# Reading the interface between a minibinder and a DUF6795 protein

The starting design is a 68-residue minibinder that lays its strands against a DUF6795 domain-containing protein.

Target sequence: MSFSEILRKLNNYIGTHKVHLCPEIKGRLVNNGTPLANVKISRSLSYSDGKYTKDECFADSNGEFEMPEMSLRSSQPALLIAERFTFQRIFVHNKNEVFLLWSSENSGINTKPEYANKLRTLNGYITDEEILFSFKDNHLINEYNGVSICRWKENFQEVNNDDLYKFIDQDSQTRIKNIST

Starting binder: GKNKIASVRLSPALVIDDKGEKSIRQVLTLAFRNLKTNEFFDAYFVLNEDTLRFRYSPPERVLVFLKQ

Co-folded model of the target and the binder:
């Protein structure tokens, strides 16, 4: 580990405010009906001031995993006009493939209960498609959305990308479609 | 296409137009994930203010946004 990386990590303990980056996460992974054992799960967490942290774990023999809650310190929340967003990206690594287990952007410096509820039930089939979803029947996503291979019975509504794009001009819609899958 | 949406943010932001004029506009930020490299990049879109009602965060942030 380089000297600059040591300084970067130490800087995460400096600041007037505690920023809650991610609650405890828990889940179980399956591949075609068989527990996905011993795969690496990596988590990348950041705050809008540019600070970040990463960790990893391995699924057990039953495909189950958990990772601790994480926070860092920042003085940026004291600024009246500074952005306050946290970012959560969680990946599953299986045989040189990378699957997006969870991705979200959250406003503020505190964990919202709705996100915590889903993040402790990250039960997924790596064969399932990554989808954009919202927690409520909301045509335009504000605070409660995510992208995941996971599915939930409640507070989980798939968002059609075309419905999202209709609020921008046609030239921009064309550009987005040219870069998307 | 080798990119997929990885996150969505809709928030007020400071926009500076071609003439240097500043305004607070609704900005849609899409994060894309490149499926081959697992790299992320953002695209920013200024929305028409008369097309949707949003739940707003307070204007306690400054974001400089370039024209698309």
């Amino acid at each position: 580990m380089s000297f600059s990386e040591i300084l970067r990590k130490l800087n995460n303990y400096i600041g007037t405010h505690k920023v809650h980056l991610c609650p405890e996460i828990k889940g179980r992974l399956v591949n075609n009906g068989t527990p996905l054992a011993n795969v690496k799960i990596s988590r990348s967490l950041s705050y809008s001031d540019g600070k970040y942290t990463k960790d990893e774990c391995f699924a057990d023999s039953n495909g189950e995993f958990e990772m601790p809650e994480m926070s860092l310190r920042s003085s940026q929340p004291a600024l009246l006009i500074a952005e306050r967003f946290t970012f959560q990206r969680i990946f599953v690594h299986n045989k040189n493939e990378v699957f997006l287990l969870w991705s979200s952007e959250n406003s503020g410096i505190n964990t919202k209960p709705e996100y915590a509820n889903k993040l402790r039930t990250l039960n997924g089939y790596i064969t399932d498609e990554e989808i954009l979803f919202s927690f409520k029947d909301n045509h335009l996503i504000n605070e409660y959305n995510g992208v995941s291979i996971c599915r939930w019975k409640e507070n989980f509504q798939e968002v059609n990308n075309d419905d999202l794009y209709k609020f921008i001009d046609q030239d921009s819609q064309t550009r987005i479609k040219n870069i998307s899958t | 296409g080798k990119n997929k949406i990885a996150s969505v943010r809709l928030s007020p932001a400071l926009v500076i137009d071609d003439k240097g004029e500043k305004s607070i506009r609704q900005v849609l930020t899409l994060a894309f994930r490149n499926l081959k490299t697992n790299e992320f990049f953002d695209a920013y879109f200024v929305l028409n203010e008369d097309t949707l009602r949003f739940r707003y965060s307070p204007p306690e942030r400054v974001l400089v946004f370039l024209k698309q």

The binder's Phe32, Phe41 and Phe45 meet a helical stretch of the target bearing Ile176 and Ile179. Its Phe40 rests on the target's strands, while its Arg9 and Arg33 form salt bridges with target Glu105 and Glu130. All structures and outcomes here come from computer prediction, and none has been checked by experiment.

Each variant is compared with the parent sequence, meaning the best design up to that point.

## Glycine in place of Leu52

Binder Leu52, in the fourth strand, leans on target Phe167. What happens when glycine removes that side chain?

Prediction: The variant ranks higher and becomes the parent sequence. Gly52 has no lasting target contact, but the binder shifts, bringing its Leu28, Leu30 and Arg33 against target Ile168, Ile176 and Phe91, respectively, while its Ile5 leaves target Tyr165. Less bulk or a more flexible backbone may allow a better overall fit.

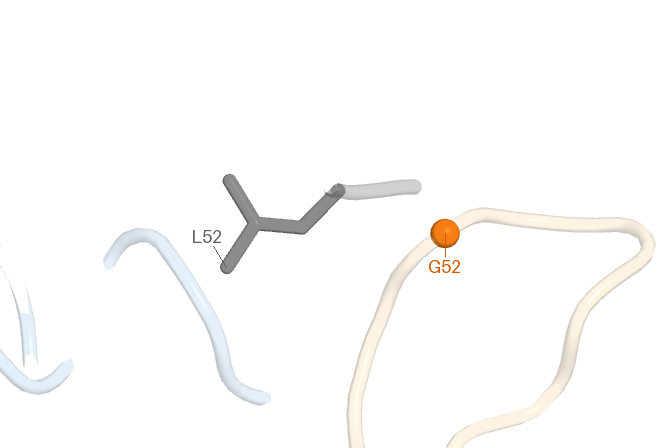
Glycine (orange) in place of Leu52 (gray), with the old binder overlaid on the new pose; target residues, blue in close-ups, are too distant to appear. These views use one predicted model apiece and draw its polar contacts as dashes; the text goes by what most predictions agree on, which may be fewer bonds.

## Glutamate in place of Val8

In the first strand, binder Val8 touches target Leu132 and makes a backbone hydrogen bond to target Asn145. How does glutamate fare here?

Prediction: It ranks far worse. Glu8 keeps the hydrogen bond and lies against Asn145, but loses Leu132, and binder Leu30 parts from target Ile176. A charged group is probably costly in this hydrophobic spot.

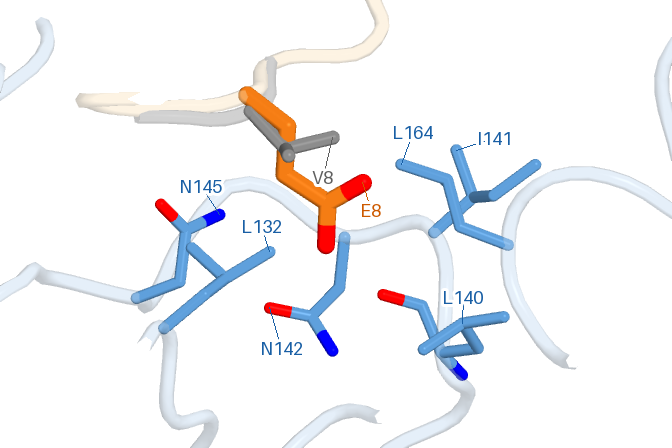
Glutamate in place of Val8, with target residues including Leu132, Asn145 and Leu164.

## Tyrosine in place of Gly52

Binder Gly52 has no consistent partner on the target. What does a tyrosine ring do there?

Prediction: The result is a large predicted loss. Tyr52 finds no steady partner either, and the binder moves. Some starting contacts return, but binder Arg33 loses target Phe91, and binder Arg53 loses target Ile168 and Asp169. With leucine and tyrosine both below glycine, bulk here seems to interfere with how the binder sits.

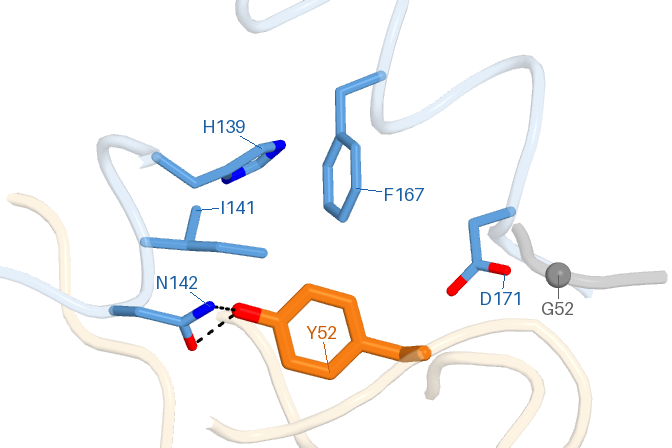
Tyrosine in place of Gly52, with the old binder overlaid on the new pose and target residues including Ile141 and Phe167.

## Isoleucine in place of Asp42

Binder Asp42, in the third strand, sits near another negative charge, target Glu105. Does uncharged isoleucine change the ranking?

Prediction: The ranking is about the same, so Asp42 stays. Ile42 removes the like-charge pairing but only grazes target Phe87. Elsewhere, gains such as binder Phe45 on target Ile168 may offset losses such as binder Leu30 on target Ile176.

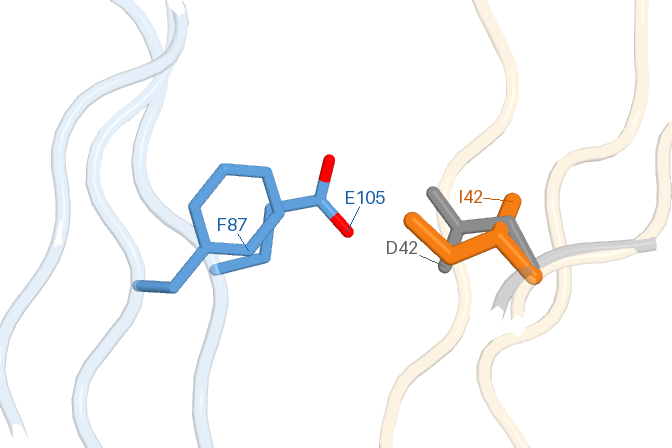
Isoleucine in place of Asp42, beside target Phe87 and Glu105.

## Proline in place of Arg9

Arg9, in the binder's first strand, lies against target Phe85 and pairs with target Glu105. What follows from substituting proline?

Prediction: Proline is predicted to destabilize the complex severely. The binder cannot be placed reliably, so its new contacts are unknown. Proline lacks both arginine's charge and a backbone amide hydrogen, so a lost salt bridge, a distorted strand or both could be responsible.

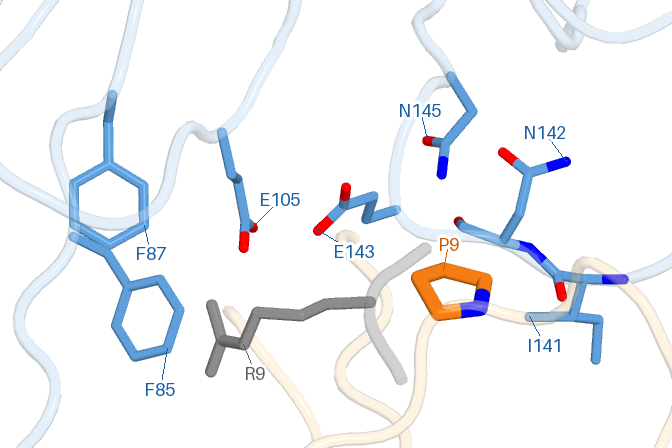
Proline in place of Arg9, overlaid on the parent's pose, with target residues including Phe85 and Glu105.

## Histidine in place of Phe65

Binder Phe65, in the fifth strand, touches target Phe85 and bonds backbone to backbone with target Glu83. How does the smaller, more polar histidine compare?

Prediction: It ranks about level and is not kept. His65 retains the hydrogen bond and rests on Glu83 instead of Phe85, while some contacts elsewhere drop away. The backbone pairing may matter more than the ring's identity.

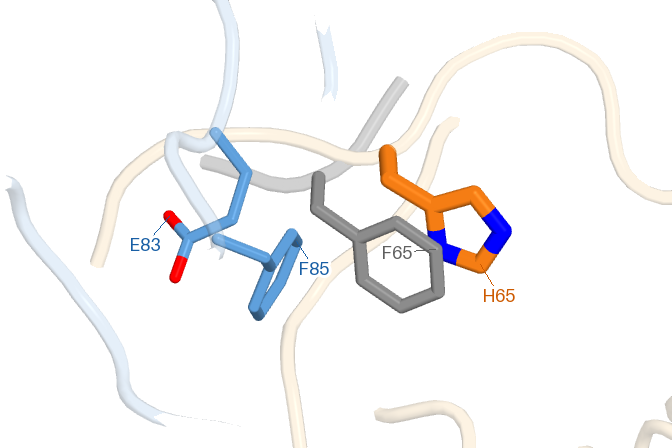
Histidine in place of Phe65, with target Glu83 and Phe85.

## Tryptophan in place of Phe65

What if the same binder phenylalanine, next to target Glu83 and Phe85, becomes the larger tryptophan?

Prediction: Again the ranking hardly moves, and Phe65 remains. Trp65 touches both target residues and preserves the backbone bond, though binder Arg33 loses target Phe91. That bond survives with all three rings, which may explain their similar standing.

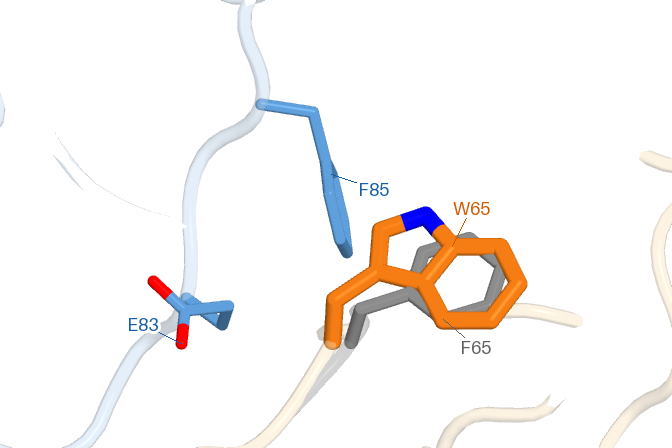
Tryptophan in place of Phe65, with target Glu83 and Phe85.

## Glutamate in place of Ala43

Binder Ala43, in the third strand, makes no persistent contact with the target. What comes of a longer, negatively charged glutamate?

Prediction: This is a predicted gain, and Glu43 joins Gly52 in the parent sequence. It forms a salt bridge with target Arg175 and lies against target Ile179. Hydrogen bonds also appear from binder Tyr56 to Arg175 and from binder Lys67 to the backbone of target Leu79. Glutamate likely supplies the reach and complementary charge that alanine lacks.

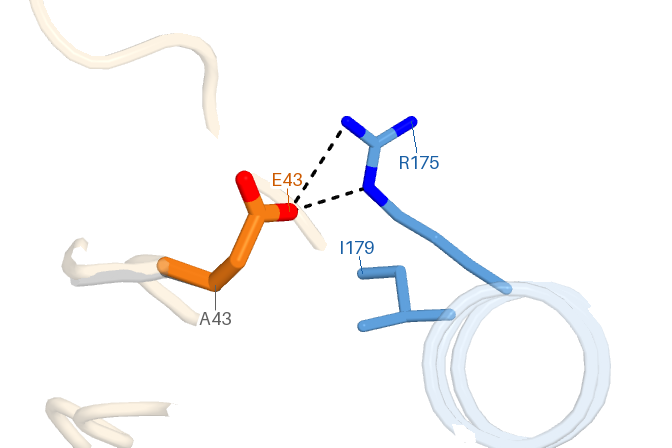
Glutamate in place of Ala43, with target Arg175 and Ile179.

## Tyrosine in place of Phe32

From the second strand, binder Phe32 presses on target Ile176 and Ile179. Does tyrosine's added hydroxyl matter?

Prediction: The variant ranks lower. Tyr32 holds on to Ile179 but loses Ile176. The polar hydroxyl probably fits poorly against this hydrophobic face of the helix and displaces the ring.

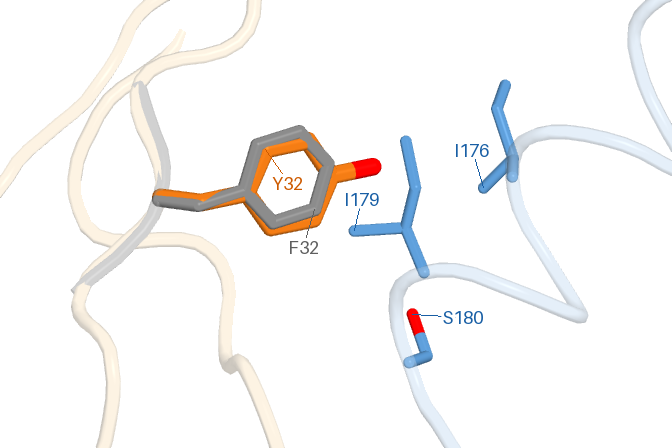
Tyrosine in place of Phe32, with target Ile176, Ile179 and Ser180.

## Asparagine in place of Phe40

Binder Phe40, in the third strand, covers target Arg89 and Phe91. What is the effect of a small, polar asparagine?

Prediction: The substitution is predicted to be harmless, with no gain to carry forward. Asn40 merely brushes Arg89 and no longer reaches Phe91, while binder Lys67 moves its hydrogen bond from target Leu79 to Leu80. The contacts do not explain why losing the ring costs so little.

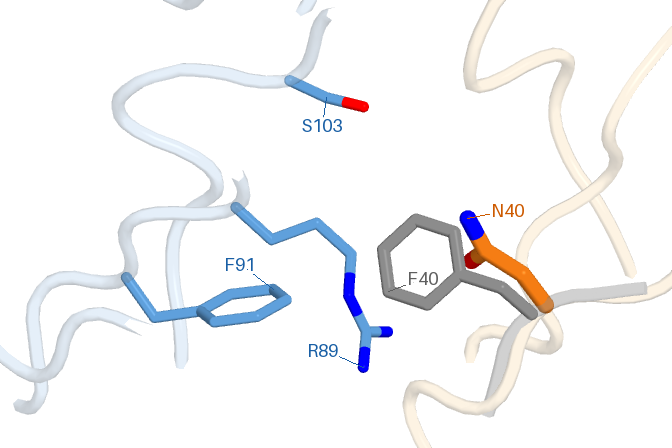
Asparagine in place of Phe40, with target Arg89, Phe91 and Ser103.

## Glutamate in place of Arg55

Arg55, in the binder's fourth strand, rests against target Asp169. What does reversing its charge with glutamate do?

Prediction: The ranking is essentially unchanged, and Arg55 stays. Glu55 still touches Asp169 despite their like charges. Surrounding water may soften the repulsion, though the contacts alone cannot say.

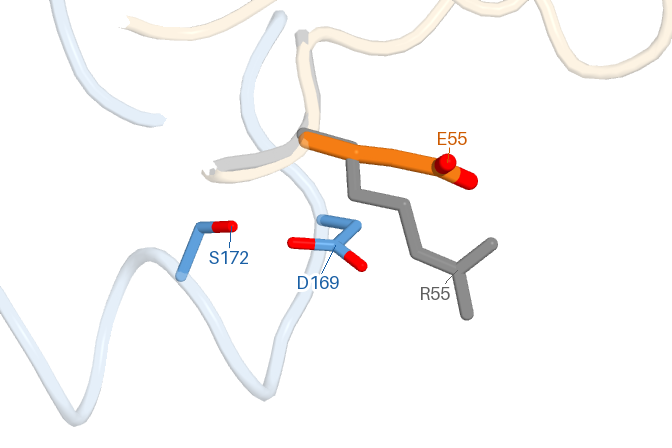
Glutamate in place of Arg55, with target Asp169 and Ser172.

## Tryptophan in place of Asn38

Binder Asn38, in the third strand, meets target Phe91 and Val98. How does a broad tryptophan ring perform here?

Prediction: It ranks alongside the parent sequence and is not adopted. Trp38 keeps both contacts and adds target Phe99 and Leu100, while binder Lys4 settles against target Glu130. Touching more of the target does not necessarily raise a design's rank.

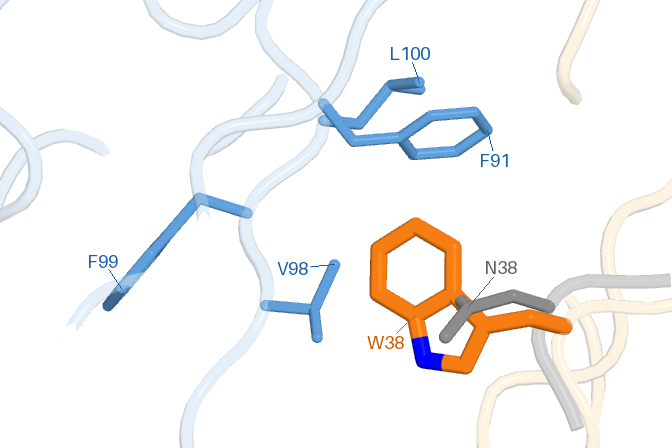
Tryptophan in place of Asn38, with target Phe91, Val98, Phe99 and Leu100.

## Leucine in place of Val64

Binder Val64, in the fifth strand, touches Ala82 in a target loop. Does leucine's extra length make a difference?

Prediction: There is no clear predicted gain or loss, so Val64 stays. Leu64 meets the same alanine, suggesting that either hydrophobic side chain is enough.

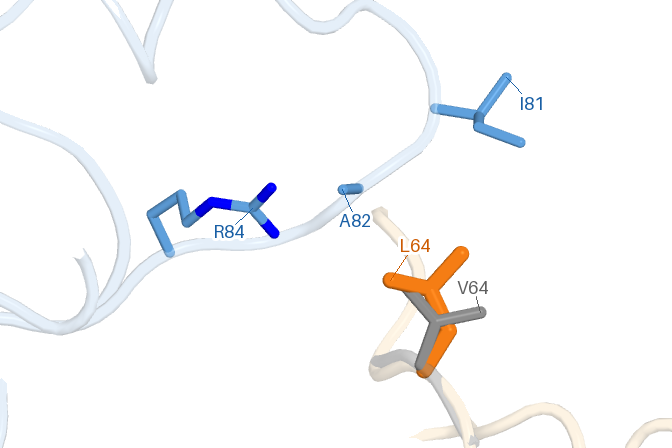
Leucine in place of Val64, with target Ile81, Ala82 and Arg84.

## Valine in place of Leu66

Leu66, in a binder loop, only skims target Ile81 and Glu83. What happens with the shorter valine?

Prediction: The two rank about equally, and Leu66 is retained. Val66 sits against Ile81, while binder Arg9 loses its close packing with target Glu105. This loop side chain probably contributes little.

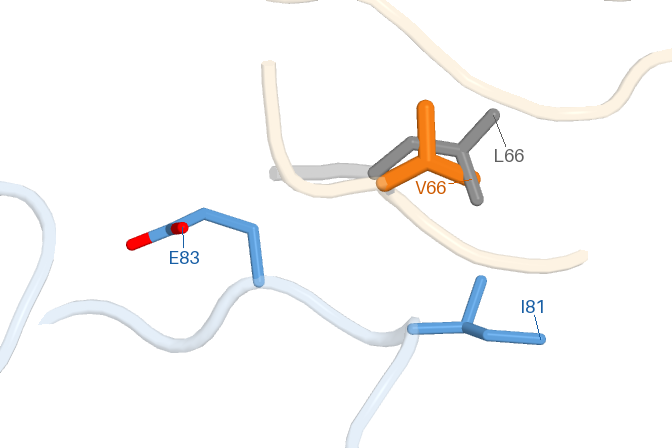
Valine in place of Leu66, with target Ile81 and Glu83.

## Tyrosine in place of Phe54

Binder Phe54, in the fourth strand, lies on target Phe167 and Ile168 and pairs its backbone with those of target Phe167 and Asp169. How is tyrosine received?

Prediction: The substitution is predicted to be neutral and is not kept. Tyr54 preserves all these contacts, although binder Arg9 packs less closely with target Glu105. The hydroxyl appears to have room here that it lacks at binder position 32.

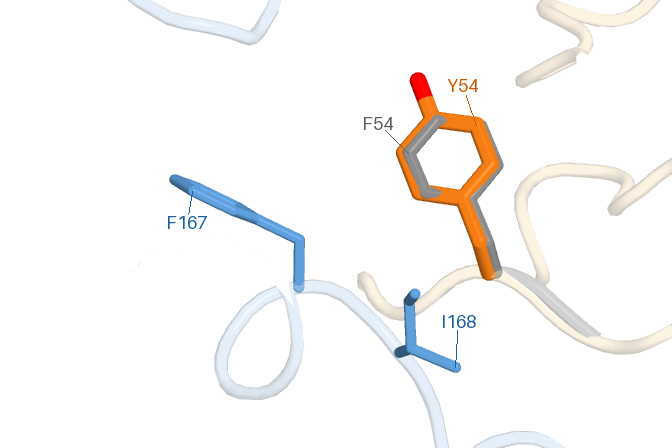
Tyrosine in place of Phe54, with target Phe167 and Ile168.

## The final design and what the target favors

The best design carries glycine in place of Leu52 and glutamate in place of Ala43. It ranks far higher than the start, and its interface is predicted with confidence.

Final binder: GKNKIASVRLSPALVIDDKGEKSIRQVLTLAFRNLKTNEFFDEYFVLNEDTGRFRYSPPERVLVFLKQ

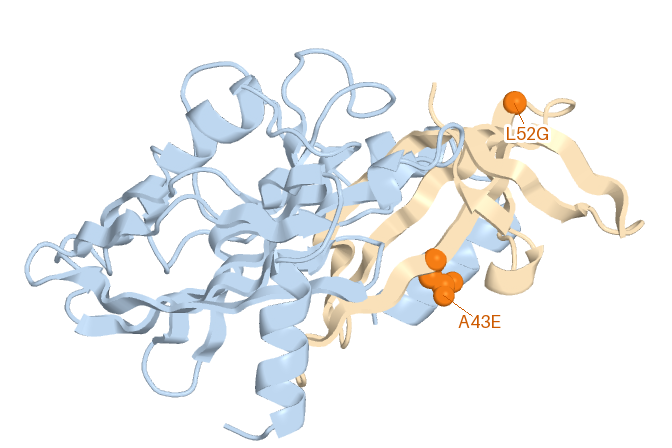
The final complex, with the target pale blue, the binder pale orange and the substitutions Gly52 and Glu43 as orange spheres.

The predictions favor hydrophobic side chains against the target's hydrophobic patches: binder Val8 on target Leu132, and binder Phe32 on target Ile176 and Ile179. They also favor complementary charges, with binder Glu43 facing target Arg175 and binder Arg9 facing target Glu105, although the proline variant cannot separate charge from backbone shape. At binder position 52, glycine is preferred, apparently for the fit it permits elsewhere.

Binder positions 54 and 65 pair with the target's backbone and accept the alternative rings tried, while positions 38, 40, 42, 55, 64 and 66 tolerate their substitutions without clear benefit. On the binder, the predictions argue against a negative charge at 8, proline at 9, an added hydroxyl at 32 and bulk at 52.